Student: The surface this antibody Fv covers on peptide-methionine (R)-S-oxide reductase is mostly loops, with a little strand and helix.

The target sequence is: MSSQQSDPGVVDKSQLEEAKKKLTPEQYHVTQEKGTERPFSGVYNKHSEPGTYRCVVCNDLLFESDSKFDSGCGWPAFSDVIDKSKVKLTTDSSHGMIRTEVTCNNCGAHLGHVFDDGPRPTGQRYCINSCSLNFEAKR

The starting design is: VH: QVQLVQSGAEVKKPGASVKVSCKAFGYTLTDSNMHWVRQAPGQGLEWVGWINPYKGLTKYAQKFQGRVTMTRDTSISTAYMELSRLRSDDTAVYYCARGLYDDDDEIEGVWGQGTMVTVSS VL: DIQMTQSPSSVSASVGDRVTIACRASQDVFLMLNWYQQRPGKAPQLLIYAADSLASGVPSRFSGSGSGTDFTLTINSLQPEDFATYYCQQTLTGPFTFGGGTKLEIK

Predicted complex (target, then binder):
Amino acid sequence: MSSQQSDPGVVDKSQLEEAKKKLTPEQYHVTQEKGTERPFSGVYNKHSEPGTYRCVVCNDLLFESDSKFDSGCGWPAFSDVIDKSKVKLTTDSSHGMIRTEVTCNNCGAHLGHVFDDGPRPTGQRYCINSCSLNFEAKR
Amino acid sequence: QVQLVQSGAEVKKPGASVKVSCKAFGYTLTDSNMHWVRQAPGQGLEWVGWINPYKGLTKYAQKFQGRVTMTRDTSISTAYMELSRLRSDDTAVYYCARGLYDDDDEIEGVWGQGTMVTVSS
Amino acid sequence: DIQMTQSPSSVSASVGDRVTIACRASQDVFLMLNWYQQRPGKAPQLLIYAADSLASGVPSRFSGSGSGTDFTLTINSLQPEDFATYYCQQTLTGPFTFGGGTKLEIK
């Protein structure tokens, strides 16, 4: 992919609608309809290359490999987001469910969930759908 | 062949500490989290905590917080669990277990053979 | 903490029988449920992961089902080596709690 521009995510409504049209059915289901990919099926589940992970919809920077760890949960796991402002956390305790949804703060795409059983110092485990992310290798 | 081999049985007095080792064979220790699980005689399984051996990051079940320390030495492919201020109700078999991993499109789990720790006066 | 309740706590059965074991989570755990078999004096062994998927090398007479809070392990046509204790474990969020176990004994 040519690097013709600087690195910001897509911020404009019309650009976001064009990006959504380019999603595969699975990417759309997960990011737009709050779907969850089957555990252990995602391309980044065991991915260990140095680099960064961006939102598949808007390309905003979300996670980096330095925070990635193998939790055995069946999805890519991160101990922290690159910057807390990059995600929005929504806790839903309806119907006896206690889960915290993680969405991209720039475009609203559903990414996955965060749990409080992660390693210190954050104590957090972000379990993120592979198909909600694009990886960029370091450098 | 992936295998976890634990240190031998220990007999301790109340108030002492125990350090159990778990040596990994057939894979790189830092590729997976390591869990510790215990089982008192005649009882069920109880999760103690886990360590990410790559960065040494840990999480413990709340009942063990402050008494358990999980560490590793990657140069000898070994994880450790140390439990301090032992009580008689800490008598159990202690297992290490590798987090689930993909081996040639099949998911596997591996447990150590267990280490009996007996705490008696 | 998510509490895992197994039933029955024990069951007696004969070789060739079909047995079902139930596991209930106190909260929705999606598909994040493992089943283990533990023979006397041995470490647990993984049977089922992600609620319904067989682990490597596990015979097809074992099957898992369920999602959310209610899960079942089924053993079709029991064999002599199947007499053991079975545990469920939720793997959604730590502490990664186990059920109390179900001991399967020969009748």

How do they meet?

Tutor: Numbering is sequential along each chain; binder residues carry VH or VL, and unlabelled ones are the target's. VH covers the loop around D70, VL lies over P39, W75 and F115, and both reach F40. All structures and binding changes here are computed predictions, unconfirmed by measurement.

Student: What does VH N52E, in CDR-H2, do?

Tutor: It ranks lower than the start, which stays the running best. The asparagine only grazes F69 and D70. The glutamate variant has no reliable pose, so contacts cannot explain the drop.

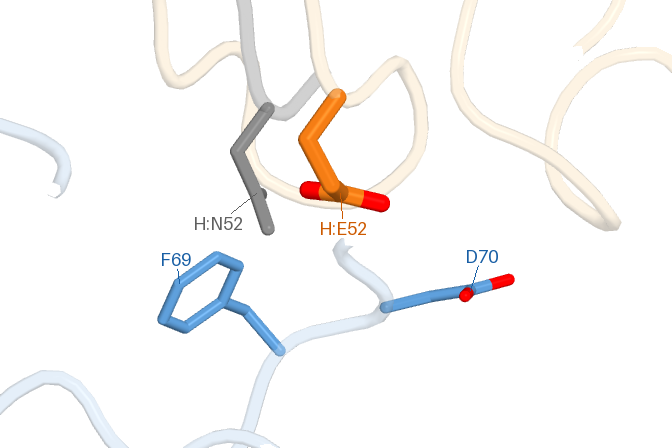
VH N52E near F69 and D70, with the old side chain gray, the new one orange and target residues blue. In every panel, a dashed line is a polar contact in that particular model; the text follows the consensus of the predictions, so the two can differ.

Student: And VH N52D, together with VH D31E in CDR-H1?

Tutor: This pair comes out ahead in the prediction and becomes the running best. Both positions remain marginal contacts, but VH N33 gains packing on D70 and hydrogen bonds to D70 and the S71 backbone. The benefit may be indirect, and neither mutation can take sole credit.

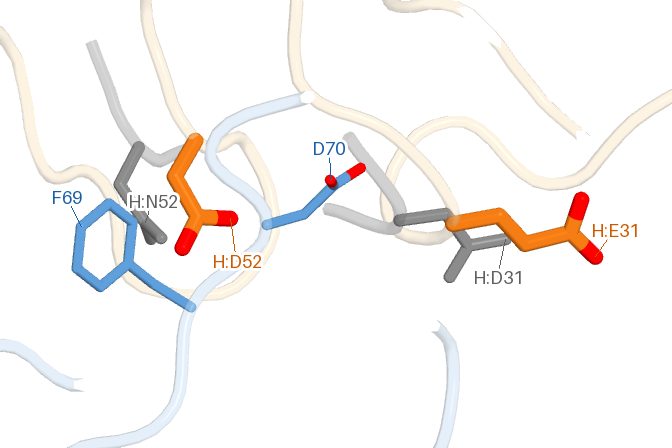
VH D31E/N52D with F69 and D70.

Student: What about VH L100W/VL S53K, in CDR-H3 and CDR-L2?

Tutor: That is expected to reduce affinity, and is dropped. VH L100 rests against F40, while VL S53 brushes R38. The variant cannot be placed with confidence; tryptophan may crowd F40, or lysine may repel the arginine.

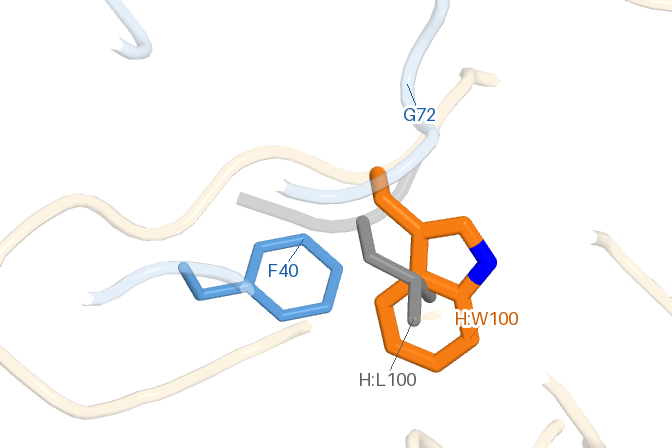
VH L100W with F40 and G72.

Student: How does VH S32N/VL L92E, in CDR-H1 and CDR-L3, fare?

Tutor: It ranks higher, and both mutations carry forward. VL E92 trades the leucine's M97 contact for a salt bridge with R99, keeping the F115 packing and the backbone hydrogen bond to R125. VH N32, like the serine, only skims K46 and D70, though VH D52 now bonds to the D70 backbone. Either mutation could be responsible.

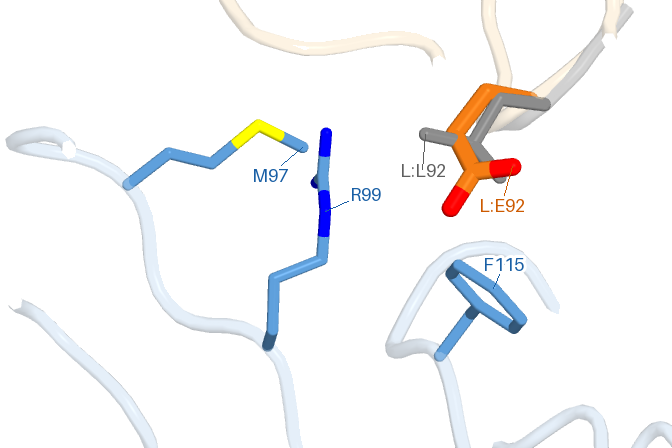
VL L92E with M97, R99 and F115.

Student: What happens with VL G94F, also in CDR-L3?

Tutor: It is expected to enhance affinity and joins the running best. Glycine offers just a backbone hydrogen bond to D117. Phenylalanine keeps that and lies against S71 and D117, probably filling unused space. Hydrogen bonds around D70 also rearrange, and VH W50 gains packing there.

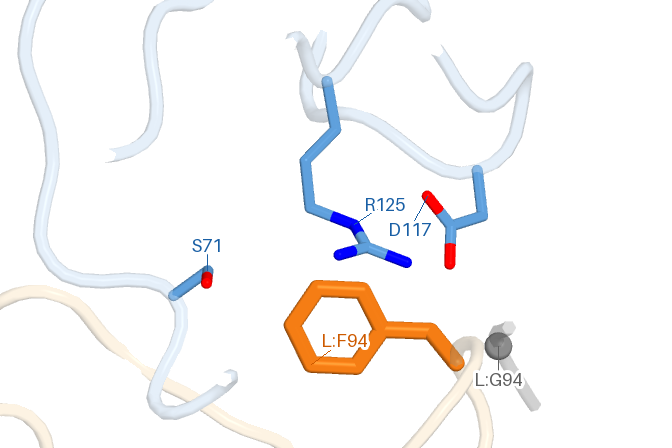
VL G94F with S71, D117 and R125.

Student: And VH N33H/VL M32I, in CDR-H1 and CDR-L1?

Tutor: It comes out far behind in the prediction. VH N33 hydrogen-bonds to D70, and VL M32 sits against C73 and W75. No dependable pose emerges, but histidine could disrupt that bonding, and branched isoleucine may fit less easily than flexible methionine.

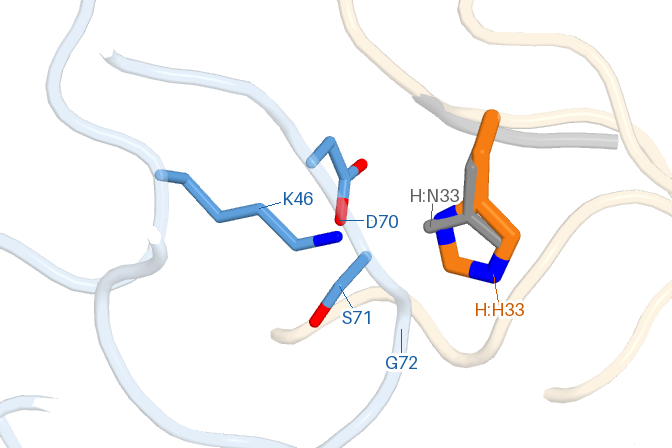
VH N33H with K46, D70, S71 and G72.

Student: In the same loops, what about VH N32H/VL M32Y?

Tutor: This ranks far lower too. In the running best, VH N32 now hydrogen-bonds to K46. Histidine might lose that bond, or tyrosine might crowd C73 and W75 where methionine fits, but the modelled placement is too uncertain to tell.

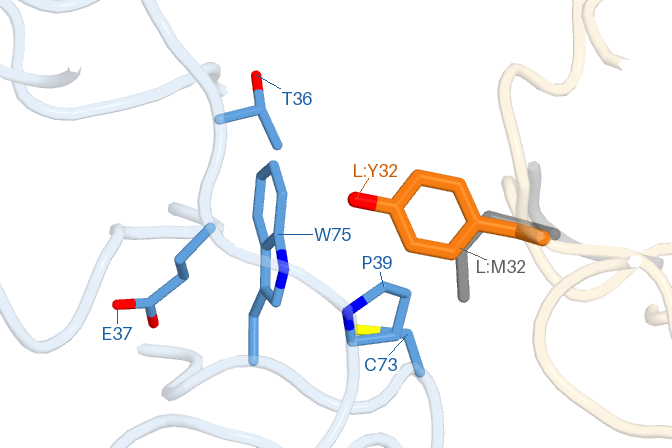
VL M32Y with P39, C73, W75 and nearby target residues.

Student: How about VH L57T/VL A50K, in CDR-H2 and CDR-L2?

Tutor: It is expected to reduce affinity greatly. VH L57 leans on F69 and P119, and VL A50 on P39. Without a trustworthy new pose, I can only infer that these nonpolar contacts suffer from a smaller, polar threonine or a long, charged lysine.

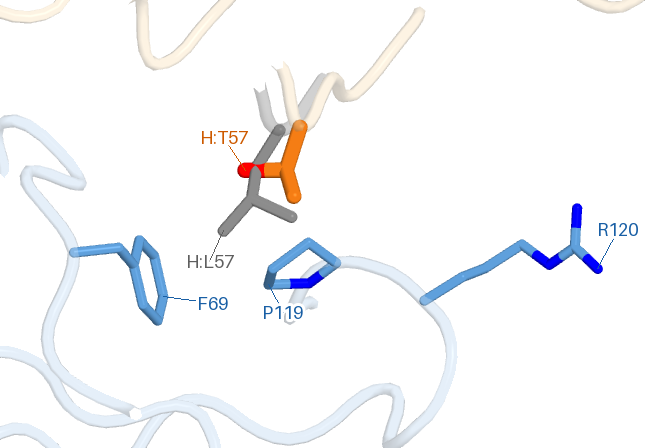
VH L57T, laid onto the earlier design's pose, with F69, P119 and R120.

Student: What does VH L100G do alone?

Tutor: It ranks far lower, so the leucine stays. That residue contacts F40 and bonds to K46 through its backbone. The variant's pose is unresolved, but glycine has no side chain to cover F40 and may loosen CDR-H3.

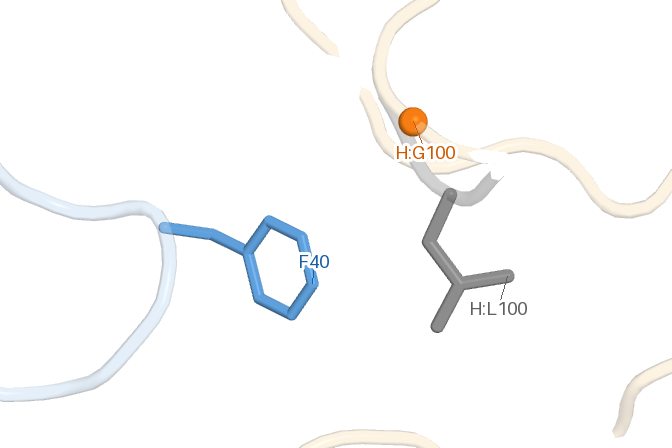
VH L100G with F40.

Student: And VL E92L, restoring the starting residue?

Tutor: It comes out ahead in the prediction and is kept. The R99 salt bridge goes, the F115 and R125 contacts remain, and VH W50 gains a hydrogen bond to the S71 backbone. Leucine probably suits the aromatic neighbour better. This hints that VH S32N drove the earlier paired gain, although the background has since changed.

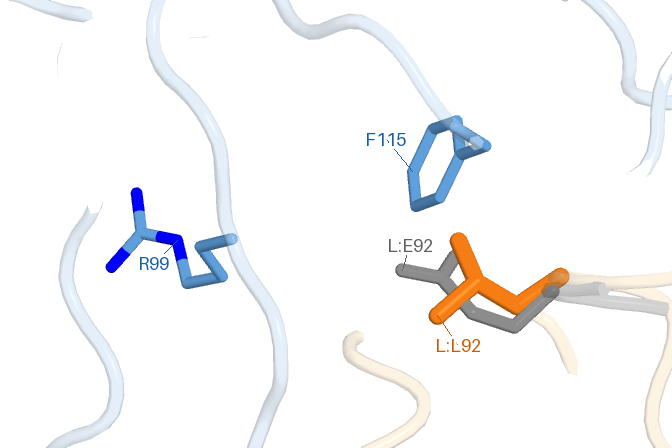
VL E92L with R99 and F115.

Student: What comes of VH L57F/VL M32W?

Tutor: It ranks far lower. VH F57 keeps the leucine's partners, F69 and P119. VL W32 keeps P39, C73 and W75, adding T36 and a hydrogen bond to the C73 backbone. However, VL Y49 loses F40, and VH K55 loses its bond to the K68 backbone. The extra bulk may shift the binder, so added contacts need not mean a better fit.

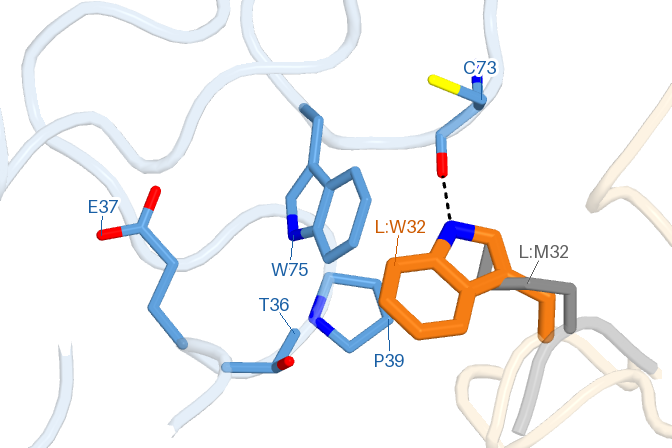
VL M32W with T36, E37, P39, C73 and W75.

Student: And VL A50E/F96L, in CDR-L2 and CDR-L3?

Tutor: That pair is expected to reduce affinity sharply. VL E50 still meets P39, while VL L96 loses the phenylalanine's faint contact with S71 and G72. VL D52 also loses its R38 salt bridge, and VL M32 comes away from P39 and C73. These losses plausibly explain the drop, whichever mutation causes them.

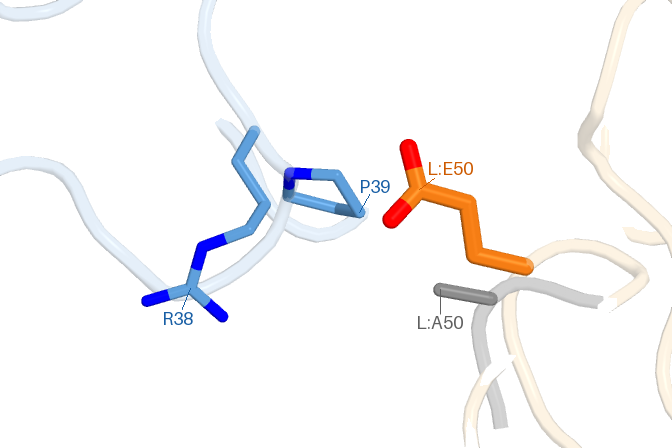
VL A50E with R38 and P39.

Student: What about VL F30D/M32A, both in CDR-L1?

Tutor: It ranks higher and becomes the running best. VL F30 lies against R99 at this stage; aspartate forms a salt bridge there instead, and VL D28 also pairs with R99. VL A32 keeps W75 but gives up P39 and C73. The smaller residue may let the loop settle its acids against the arginine, though the two effects are not separated.

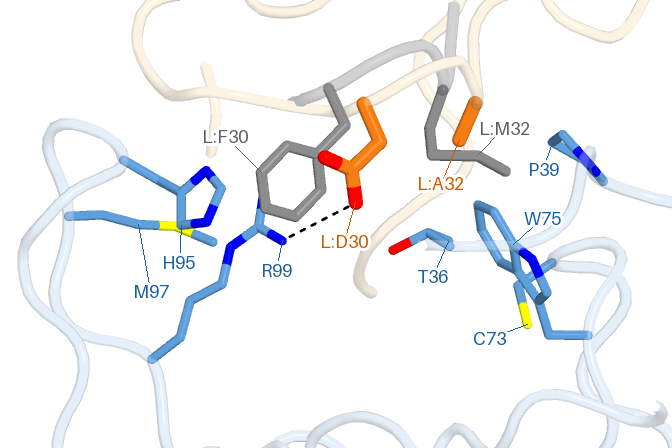
VL F30D/M32A with P39, C73, W75, R99 and nearby target residues.

Student: How does VH K59H, in CDR-H2, do with VL L92D?

Tutor: The variant comes out far behind in the prediction. VH H59 keeps the lysine's bond to the D117 backbone and adds packing. VL D92 bridges to R99 but abandons the leucine's contacts with W75 and F115, while VL D28 loses its salt bridge and VL T93 loses F115. The aspartate may be sacrificing hydrophobic cover to compete for an arginine that is already paired.

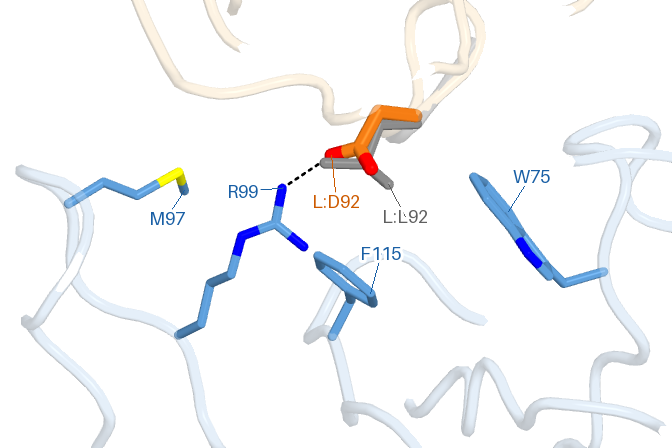
VL L92D with W75, M97, R99 and F115.

Student: And VH D52L, with VL V29W in CDR-L1?

Tutor: It ranks far lower and is set aside. VH L52 touches F69 and D70, but its side chain cannot make the aspartate's hydrogen bond to the D70 backbone. VH W50 also loses D70, and VH L57 loses F69. VL V29 grazes R99, whereas tryptophan finds no steady partner. Disruption around D70 is a likely cause, though it is not isolated.

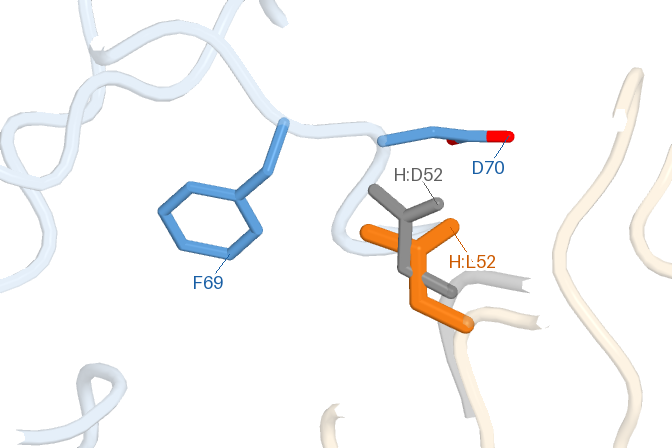
VH D52L with F69 and D70.

Student: Which design is best overall?

Tutor: The one carrying VH D31E/S32N/N52D and VL F30D/M32A/G94F. It ranks far higher than the start, with a confidently predicted interface.

Its sequence is: VH: QVQLVQSGAEVKKPGASVKVSCKAFGYTLTENNMHWVRQAPGQGLEWVGWIDPYKGLTKYAQKFQGRVTMTRDTSISTAYMELSRLRSDDTAVYYCARGLYDDDDEIEGVWGQGTMVTVSS VL: DIQMTQSPSSVSASVGDRVTIACRASQDVDLALNWYQQRPGKAPQLLIYAADSLASGVPSRFSGSGSGTDFTLTINSLQPEDFATYYCQQTLTFPFTFGGGTKLEIK

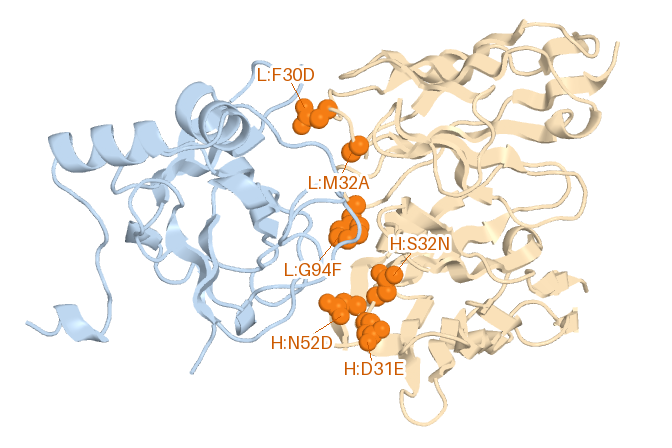
The final complex, with the target pale blue, the binder pale orange and side chains that differ from the start as orange spheres.

Student: So what does this target want from a binder?

Tutor: The predictions favor compact polar residues facing K46 and the D70 loop, namely VH N32, VH N33 and VH D52, supported by the ring of VH W50. They favor hydrophobic cover from VH L100 on F40, VH L57 on F69 and P119, and VL L92 on W75 and F115, plus an aromatic VL F94 against S71 and D117. Acids fit where they meet arginines without displacing that cover: VL D28 and VL D30 at R99, and VL D52 at R38.

They disfavor glycine at VH 100 and glutamate at VH 52. With less certainty, since the evidence comes from paired mutations, they favor keeping VL 32 and VL 50 small, avoiding bulky or branched residues at the former and charged ones at the latter.